# Shaping a nanobody against a STAS domain

The target is a STAS domain-containing protein from Planctomycetia, possibly one domain of a longer chain.

Target sequence: MSRIVVYLEQQAQRADVVFRLHKVTQKSLEELRTSLATNAPVIELDLFNSDYDFNAGLLRKVMATLGELSIDSRIYELPEGETIDTCTFLDKCQISTEVLANILNEADAEFDRQQGE

The site includes a helical stretch with Val99, Ile103, Glu106, Ala107, Glu110 and Arg113, along with helical Lys92 and Cys93. A strand supplies Glu77 and Leu78, and loops add Met1, Ser2, Phe48, Pro79, Phe89 and Ile95.

Starting nanobody: QVQLVESGGGSVQAGGSLRLSCAASGSTSSIDAMAWFRQAPGKGREGVAVIFSNGAYLDAVKGRFTISQDNAKNTLYLQMNSLKPEDTAMYYCAASPKRRGLAFAYRPRYYDYWGQGTQVTVSS

The two are predicted to dock like this:
Amino acid sequence: MSRIVVYLEQQAQRADVVFRLHKVTQKSLEELRTSLATNAPVIELDLFNSDYDFNAGLLRKVMATLGELSIDSRIYELPEGETIDTCTFLDKCQISTEVLANILNEADAEFDRQQGE
Amino acid sequence: QVQLVESGGGSVQAGGSLRLSCAASGSTSSIDAMAWFRQAPGKGREGVAVIFSNGAYLDAVKGRFTISQDNAKNTLYLQMNSLKPEDTAMYYCAASPKRRGLAFAYRPRYYDYWGQGTQVTVSS
């Protein structure tokens, strides 16, 4: 089970960033401004559960939006059983946007193989 | 091309310890993930532990087995403590040049390179 956590760099405290993330994530403008101001994650979810399609869609939309706005992100994939508060090697769990895309693409392909059997 | 050679297997009594080694050679700078798998007679290959190039790791035998690596020697290790008879299996080293995510790390088909295996036998 992979837990995905996304932070934005502090320089992402812009009205256009907050508004676009509000539209994509459905989080309130106040919540997003607070998260950016306190360096709290803008996304924190368990990727592989009954809501996988929603989770994957959300991550793809957020990453695309950040790319359009040229906003850098820090993305973590946490091992099973870890949280941002319990992980003692969080800096070693950082992944790139390319690795996140690979994770999502492999998951989609695996579900297709299972359904095609 | 990457070649993997396991060593350190053998026979041990229950409660004992073994340390497996996997020497990697060839184009090792391209490797992003390395893993230990095991296969008992009549069973499928089972993921034991995985380590990624950034130091992230997973283990399936929590509290008893520890994966580690020595980048200077291109060597992967599995420290196996408190061994039980059910740990008896052929142990394989595997490597992949592509990070595939934690959820898929225990699937054998995501690893491109495999060693020949080393036998571990734990007697009661």

Every structure here is predicted, and every verdict on binding is computed from those structures, not measured. Numbering runs sequentially along each chain, without an antibody scheme. From here on, target residues are marked as such, and all others belong to the binder. Each variant is compared with the baseline, the best design so far.

## 1. Positions 104 and 110

Problem: What does p.Phe104Ile/p.Tyr110Leu do in CDR3?

Solution: Predicted affinity falls. Phe104 lies against target Phe48, Glu106, Ala107 and Glu110, while Tyr110 hydrogen-bonds to target Glu110 and Arg113. The variant has no reliable pose, perhaps because aliphatic side chains cover this surface less well than rings.

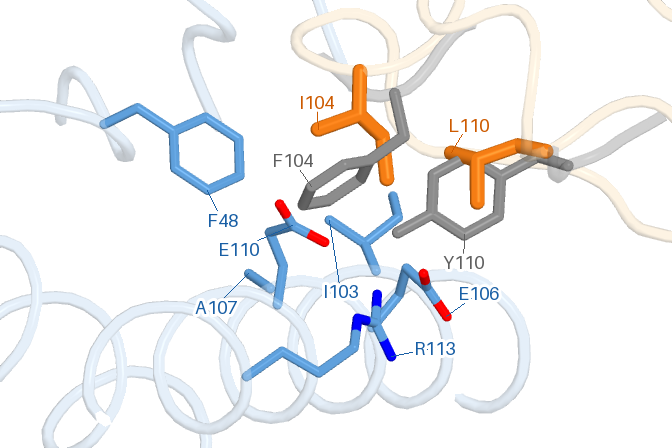
Changes p.Phe104Ile/p.Tyr110Leu near target Phe48, Glu110 and Arg113, with old side chains gray, new ones orange and target residues blue. Each close-up shows one of several predicted models, with close polar atoms joined by dashes; some don't hold up in repeat predictions, and the text doesn't count them.

## 2. Positions 98, 101 and 107

Problem: How does CDR3 take p.Lys98Arg/p.Gly101Lys/p.Arg107Thr?

Solution: The modelled interaction gets weaker, and its geometry is uncertain. Arginine could preserve Lys98's salt bridge to target Glu106, but threonine cannot replace Arg107's to target Glu110. Lysine may also crowd the spot where Gly101 grazes target Glu77 and Ile103.

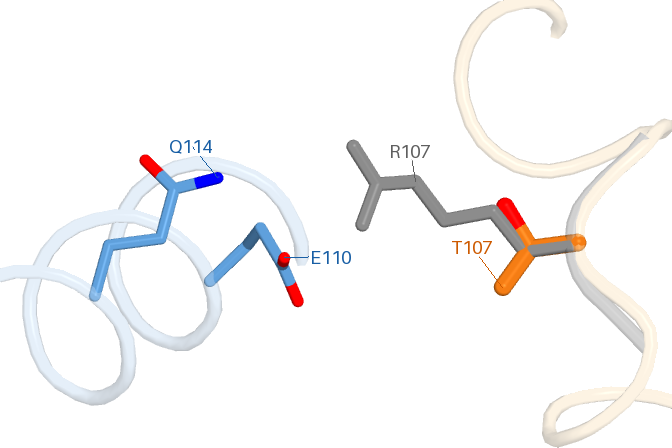
Change p.Arg107Thr, overlaid on the baseline pose, beside target Glu110 and Gln114.

## 3. Positions 101 and 109

Problem: What follows from p.Gly101Phe/p.Arg109Glu in CDR3?

Solution: This variant is less likely to bind, by the model, which cannot place it confidently. Arg109 pairs with target Glu110 despite lying near target Arg113, so glutamate may trade attraction for repulsion. A ring at 101 may also lack room.

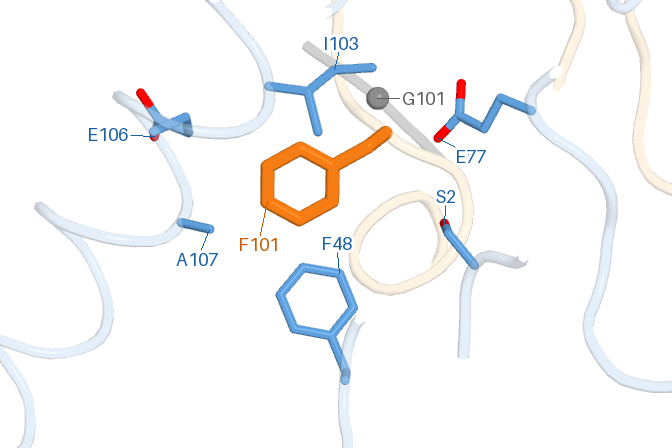
Change p.Gly101Phe among target Ser2, Phe48, Glu77 and Ile103.

## 4. Positions 98, 101 and 104

Problem: Where does p.Lys98Pro/p.Gly101Phe/p.Phe104Leu leave predicted affinity?

Solution: It falls, with no dependable pose to inspect. Proline removes the charge facing target Glu106 and restricts the CDR3 backbone, while the ring against target Phe48 is lost and bulk returns at 101. Any of these could be responsible.

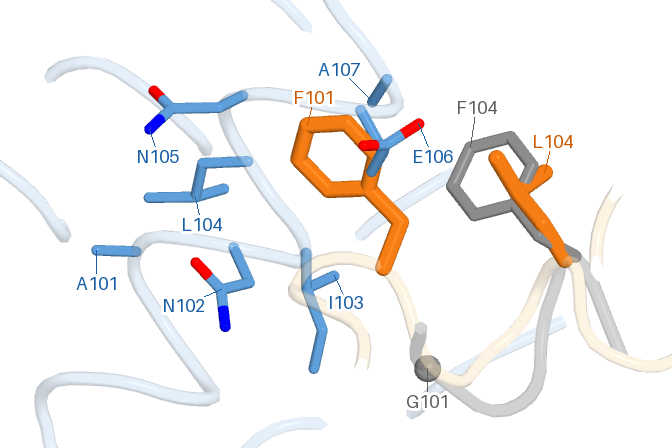
Changes p.Gly101Phe/p.Phe104Leu, overlaid on the baseline pose, along target Ala101 to Ala107.

## 5. Positions 58, 103 and 104

Problem: What happens with p.Leu58Val/p.Ala103Gln/p.Phe104Tyr, spanning CDR2 and CDR3?

Solution: The modelled interaction weakens. Leu58 rests on target Pro79, which shorter valine may struggle to reach. The other changes enlarge side chains touching target Phe48. Without a trustworthy pose, their effects cannot be separated.

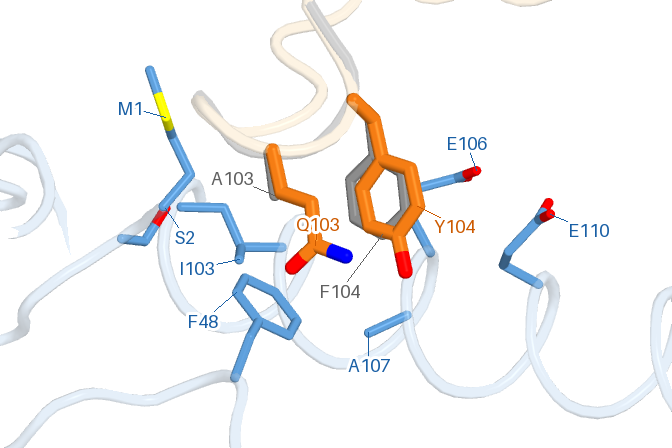
Changes p.Ala103Gln/p.Phe104Tyr near target Met1, Phe48 and Ala107.

## 6. Positions 54, 104 and 110

Problem: How does p.Asn54Ser/p.Phe104Leu/p.Tyr110Trp compare?

Solution: Predicted affinity drops, and no convincing pose emerges. In CDR2, serine may be too short to reproduce Asn54's hydrogen bond to the backbone of target Lys92. Position 104 again loses its ring, and tryptophan lacks Tyr110's hydroxyl.

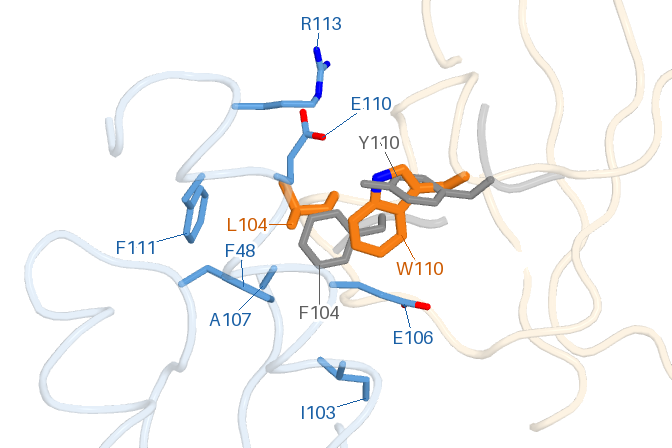
Changes p.Phe104Leu/p.Tyr110Trp near target Phe48, Glu110 and Arg113.

## 7. Positions 56 and 101

Problem: What comes of p.Ala56Leu/p.Gly101Ala, in CDR2 and CDR3 respectively?

Solution: The modelled interaction gets much stronger, and this becomes the baseline. Ala56 only brushes target Lys92, whereas leucine packs against it and target Phe89. Ala101's methyl group meets target Phe48. Both plausibly fill spare room with nonpolar surface, though neither is tested alone. Leu102 also gains a backbone hydrogen bond to target Ser2, while Arg107 gives up its salt bridge.

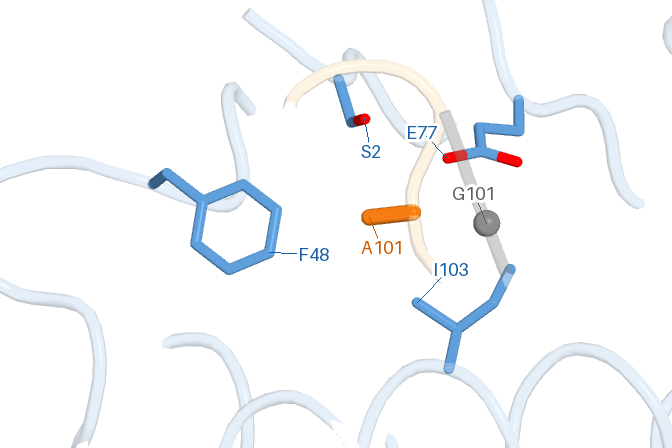
Change p.Gly101Ala among target Ser2, Phe48, Glu77 and Ile103.

## 8. Positions 99, 102 and 103

Problem: How does CDR3 respond to p.Arg99Lys/p.Leu102Ser/p.Ala103Lys?

Solution: Predicted affinity falls sharply, and the pose is unresolved. In the baseline, Arg99 forms a salt bridge with target Glu77, Leu102 packs against target Glu77 and Pro79, and Ala103 touches target Met1 and Phe48. Serine offers little packing surface, and the lysines may fit their new surroundings poorly.

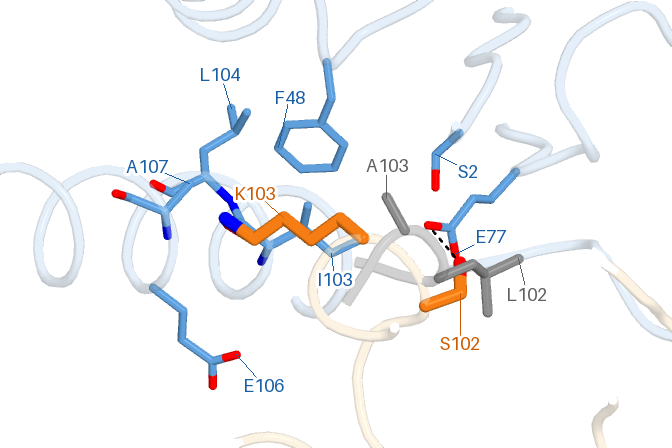
Changes p.Leu102Ser/p.Ala103Lys near target Ser2, Phe48 and Glu77.

## 9. Positions 98, 99 and 109

Problem: What is the effect of p.Lys98Pro/p.Arg99His/p.Arg109Glu?

Solution: By the model, binding becomes far less likely. The original CDR3 residues pair with target Glu106, Glu77 and Glu110, respectively, and no replacement holds a steady contact. The pose shifts, and Arg100 loses its bridge to target Glu106 too. This acidic surface seems to favor positive partners.

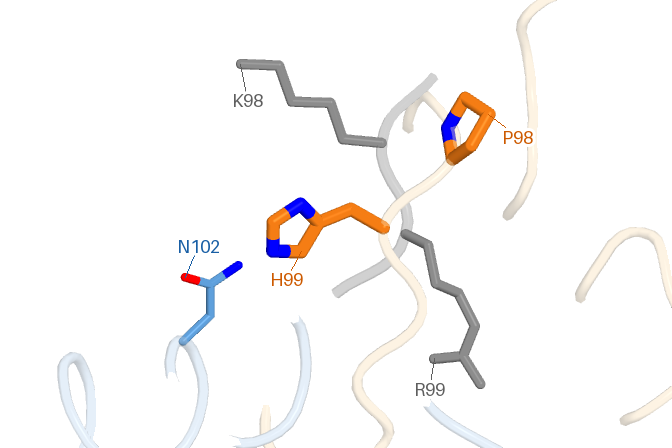
Changes p.Lys98Pro/p.Arg99His near target Asn102, with the baseline overlaid on the new pose.

## 10. Positions 56, 99 and 102

Problem: How does p.Leu56Trp/p.Arg99Met/p.Leu102Ser fare?

Solution: The modelled interaction is much weaker, with no settled pose. Methionine cannot form a salt bridge with target Glu77, serine strips away Leu102's nonpolar bulk, and tryptophan may be too large beside target Phe89 and Lys92.

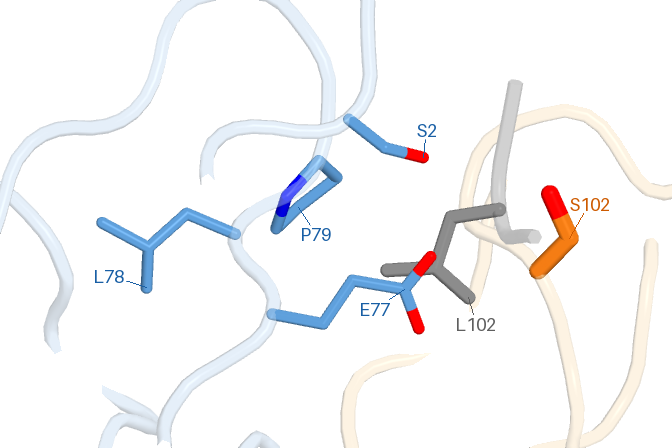
Change p.Leu102Ser, overlaid on the baseline pose, near target Glu77, Leu78 and Pro79.

## 11. Positions 54 and 103

Problem: What do the larger side chains of p.Asn54Gln/p.Ala103Leu bring?

Solution: Predicted affinity declines. Gln54 touches target Lys92 but loses the hydrogen bond to its backbone. Leu103 keeps target Phe48 yet loses target Met1, and the backbone bonds from 102 and 103 to target Ser2 disappear. Arg107 regains its salt bridge as Lys98 loses its own. Hydrogen-bond geometry may matter more here than bulk.

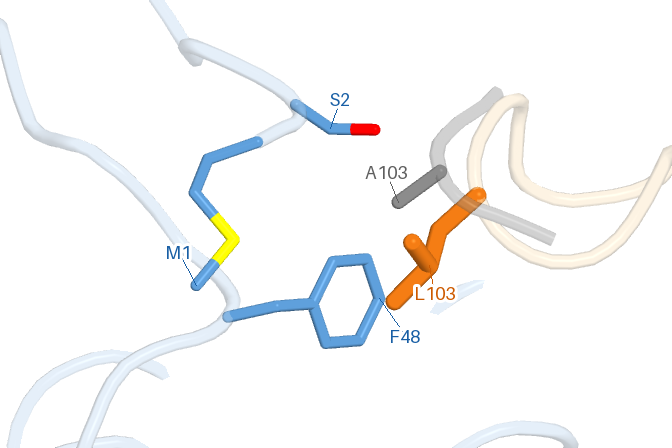
Change p.Ala103Leu beside target Met1, Ser2 and Phe48.

## 12. Positions 56, 57 and 101

Problem: What results from p.Leu56Phe/p.Tyr57Thr/p.Ala101Gly?

Solution: The variant is far less likely to bind, by the model. Phe56 retains target Phe89 but not target Lys92, and Gly101 gives up target Phe48. Position 57 has no stable contact either way, but Leu58 leaves target Pro79. The result is consistent with Leu56 and Ala101 supplying useful packing.

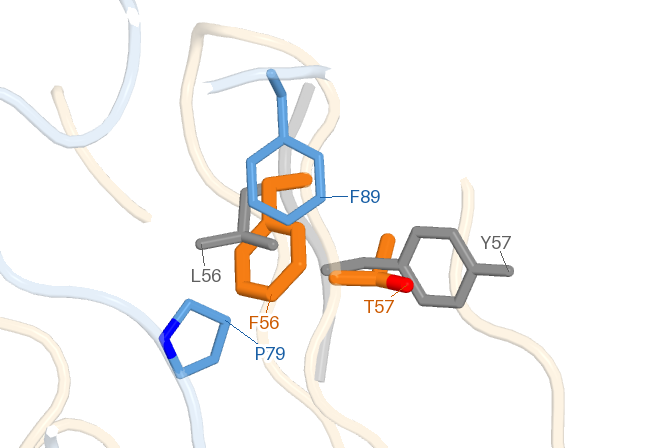
Changes p.Leu56Phe/p.Tyr57Thr near target Pro79 and Phe89, with the baseline overlaid on the new pose.

## 13. Positions 98, 103 and 110

Problem: What does p.Lys98Arg/p.Ala103Glu/p.Tyr110Phe do in CDR3?

Solution: Predicted affinity rises, and all three changes enter the baseline. Arg98 maintains the bridge to target Glu106. Glu103 keeps alanine's contacts with target Ser2 and Phe48 and adds a hydrogen bond to the backbone of target Met1. Phe110 loses tyrosine's hydrogen bond but still packs on target Glu110. Asn54 gains a backbone bond to target Lys92, and Ala101 reaches target Ile103. The new hydrogen bonds may explain the gain, though no change is isolated.

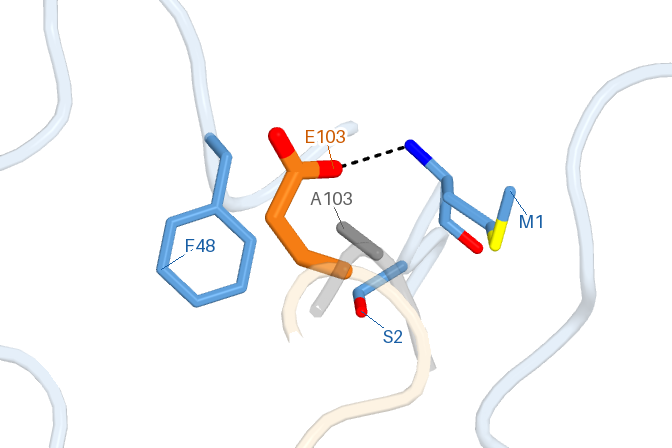
Change p.Ala103Glu beside target Met1, Ser2 and Phe48.

## 14. Positions 55, 102 and 110

Problem: Where does p.Gly55Ile/p.Leu102Tyr/p.Phe110His lead?

Solution: The modelled interaction weakens greatly. Tyr102 keeps its backbone bonds and adds packing on target Ser2 and Leu78, but His110 only skims the helix. Ile55 finds no lasting contact, Asn54 loses its hydrogen bonds to target Lys92, and Leu56 leaves target Phe89 as Ser53 and Asn54 move onto it. Replacing flexible glycine may distort CDR2.

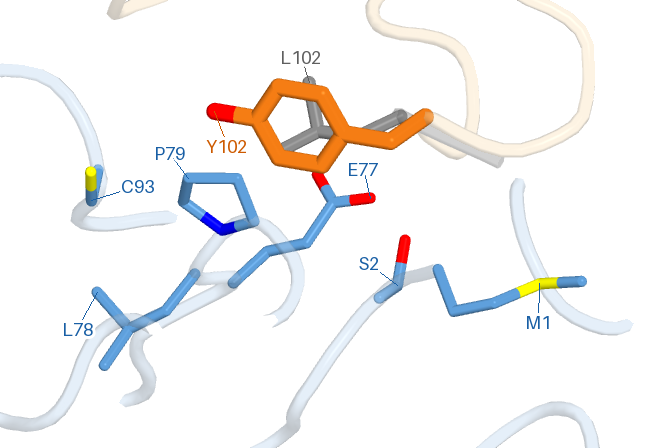
Change p.Leu102Tyr near target Ser2, Glu77, Leu78 and Pro79.

## 15. Positions 32, 97 and 104

Problem: What follows from p.Asp32Glu/p.Pro97Arg/p.Phe104Tyr, in CDR1 and CDR3?

Solution: Binding becomes more likely, by the model, and this is the new baseline. Tyr104 packs on target Phe48, Ala107 and Glu110 as phenylalanine does, positions 32 and 97 make no steady target contact, and Arg98 loses its salt bridge. The contacts do not explain the gain. Tyr104 also appears in variant 5, so its presence alone does not decide the outcome.

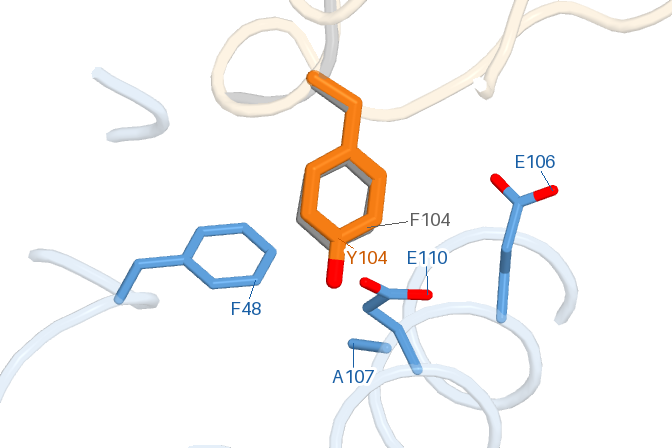
Change p.Phe104Tyr among target Phe48, Glu106, Ala107 and Glu110.

## 16. Positions 55 and 99

Problem: How does p.Gly55Lys/p.Arg99Tyr compare?

Solution: Predicted affinity drops steeply. Tyr99 adds packing on target Ile95 and Ile103 but exchanges the salt bridge to target Glu77 for a hydrogen bond. Lys55 brings a like charge near target Lys92, to which Asn54 loses its backbone bond. The extra packing apparently cannot offset these costs.

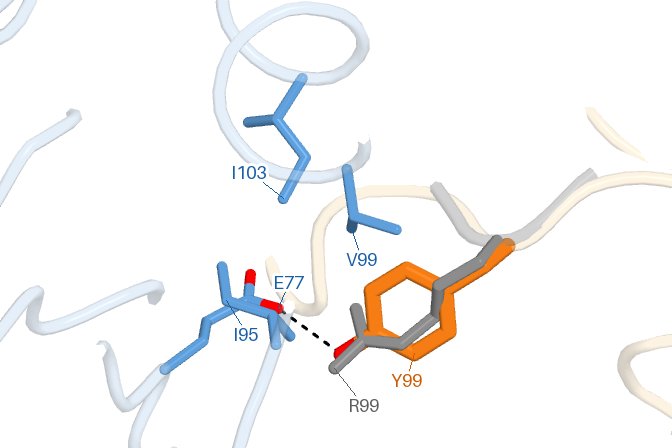
Change p.Arg99Tyr among target Glu77, Ile95, Val99 and Ile103.

## 17. Positions 56, 104 and 109

Problem: What happens with p.Leu56Glu/p.Tyr104Thr/p.Arg109Met?

Solution: The modelled interaction gets far weaker, and no pose is reliable. Glutamate puts charge where leucine meets target Phe89, threonine removes the ring against target Phe48, and methionine cannot pair with target Glu110. Each is a plausible cost.

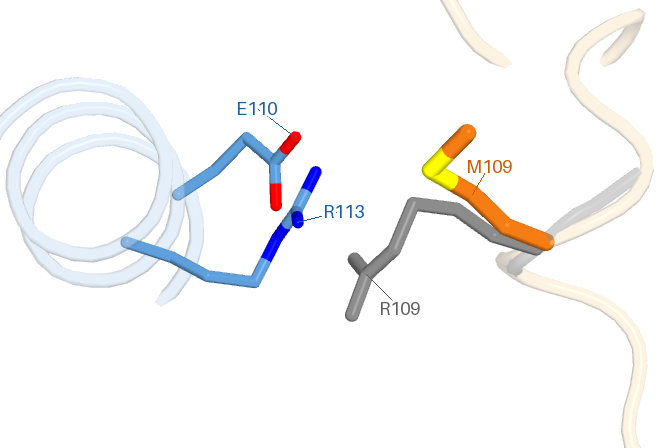
Change p.Arg109Met, overlaid on the baseline pose, beside target Glu110 and Arg113.

## 18. Positions 107 and 110

Problem: What does p.Arg107Ser/p.Phe110Asp do in CDR3?

Solution: The model makes binding much less likely. Arg107 only grazes the target in the baseline, but Phe110 packs on target Glu106 and Glu110, which would probably repel aspartate. Neither replacement holds a contact, and Ala101 loses target Ile103.

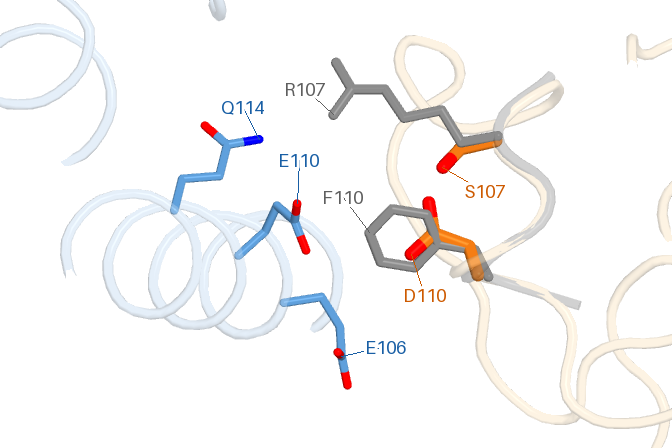
Changes p.Arg107Ser/p.Phe110Asp near target Glu106, Glu110 and Gln114.

## The resulting design

Variant 15 is the best overall, with a confidently modelled interface and much higher predicted affinity than the start. It carries p.Asp32Glu/p.Ala56Leu/p.Pro97Arg/p.Lys98Arg/p.Gly101Ala/p.Ala103Glu/p.Phe104Tyr/p.Tyr110Phe.

Final sequence: QVQLVESGGGSVQAGGSLRLSCAASGSTSSIEAMAWFRQAPGKGREGVAVIFSNGLYLDAVKGRFTISQDNAKNTLYLQMNSLKPEDTAMYYCAASRRRRALEYAYRPRFYDYWGQGTQVTVSS

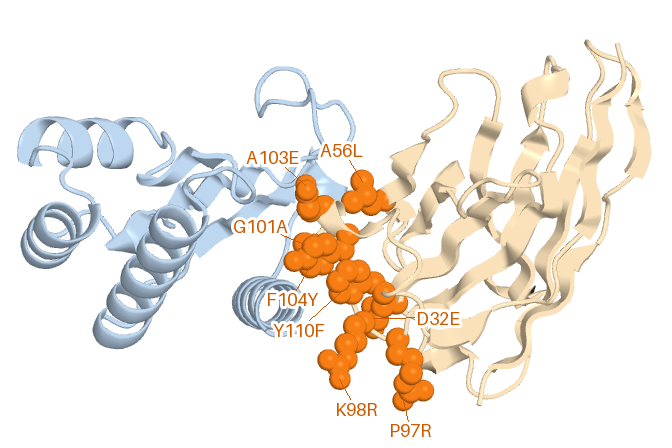
The final complex, with the target pale blue, the binder pale orange and side chains that differ from the start as orange spheres.

## What this target wants

Because the changes come in groups, preferences at single positions are inferences.

In CDR3, the predictions favor a nonpolar center: small Ala101 against target Phe48 and Ile103, Leu102 against target Pro79, and phenylalanine or tyrosine at 104 against target Phe48 and Ala107. Glu103 hydrogen-bonds to the backbone of target Met1, while the backbones of 102 and 103 hold target Ser2. Around this center, Arg99, Arg100 and Arg109 pair with target Glu77, Glu106 and Glu110, and a phenyl ring at 110 covers the helix.

In CDR2, they favor Asn54 for hydrogen bonding to target Lys92, glycine at 55, and leucines at 56 and 58 against target Phe89 and Pro79.

The predictions argue against large side chains at 55 or 101, a non-aromatic residue at 104, loss of arginine at 99 or 109, and acidic residues facing the target's helical glutamates. Added packing is not favored when it comes at the expense of these salt bridges and hydrogen bonds.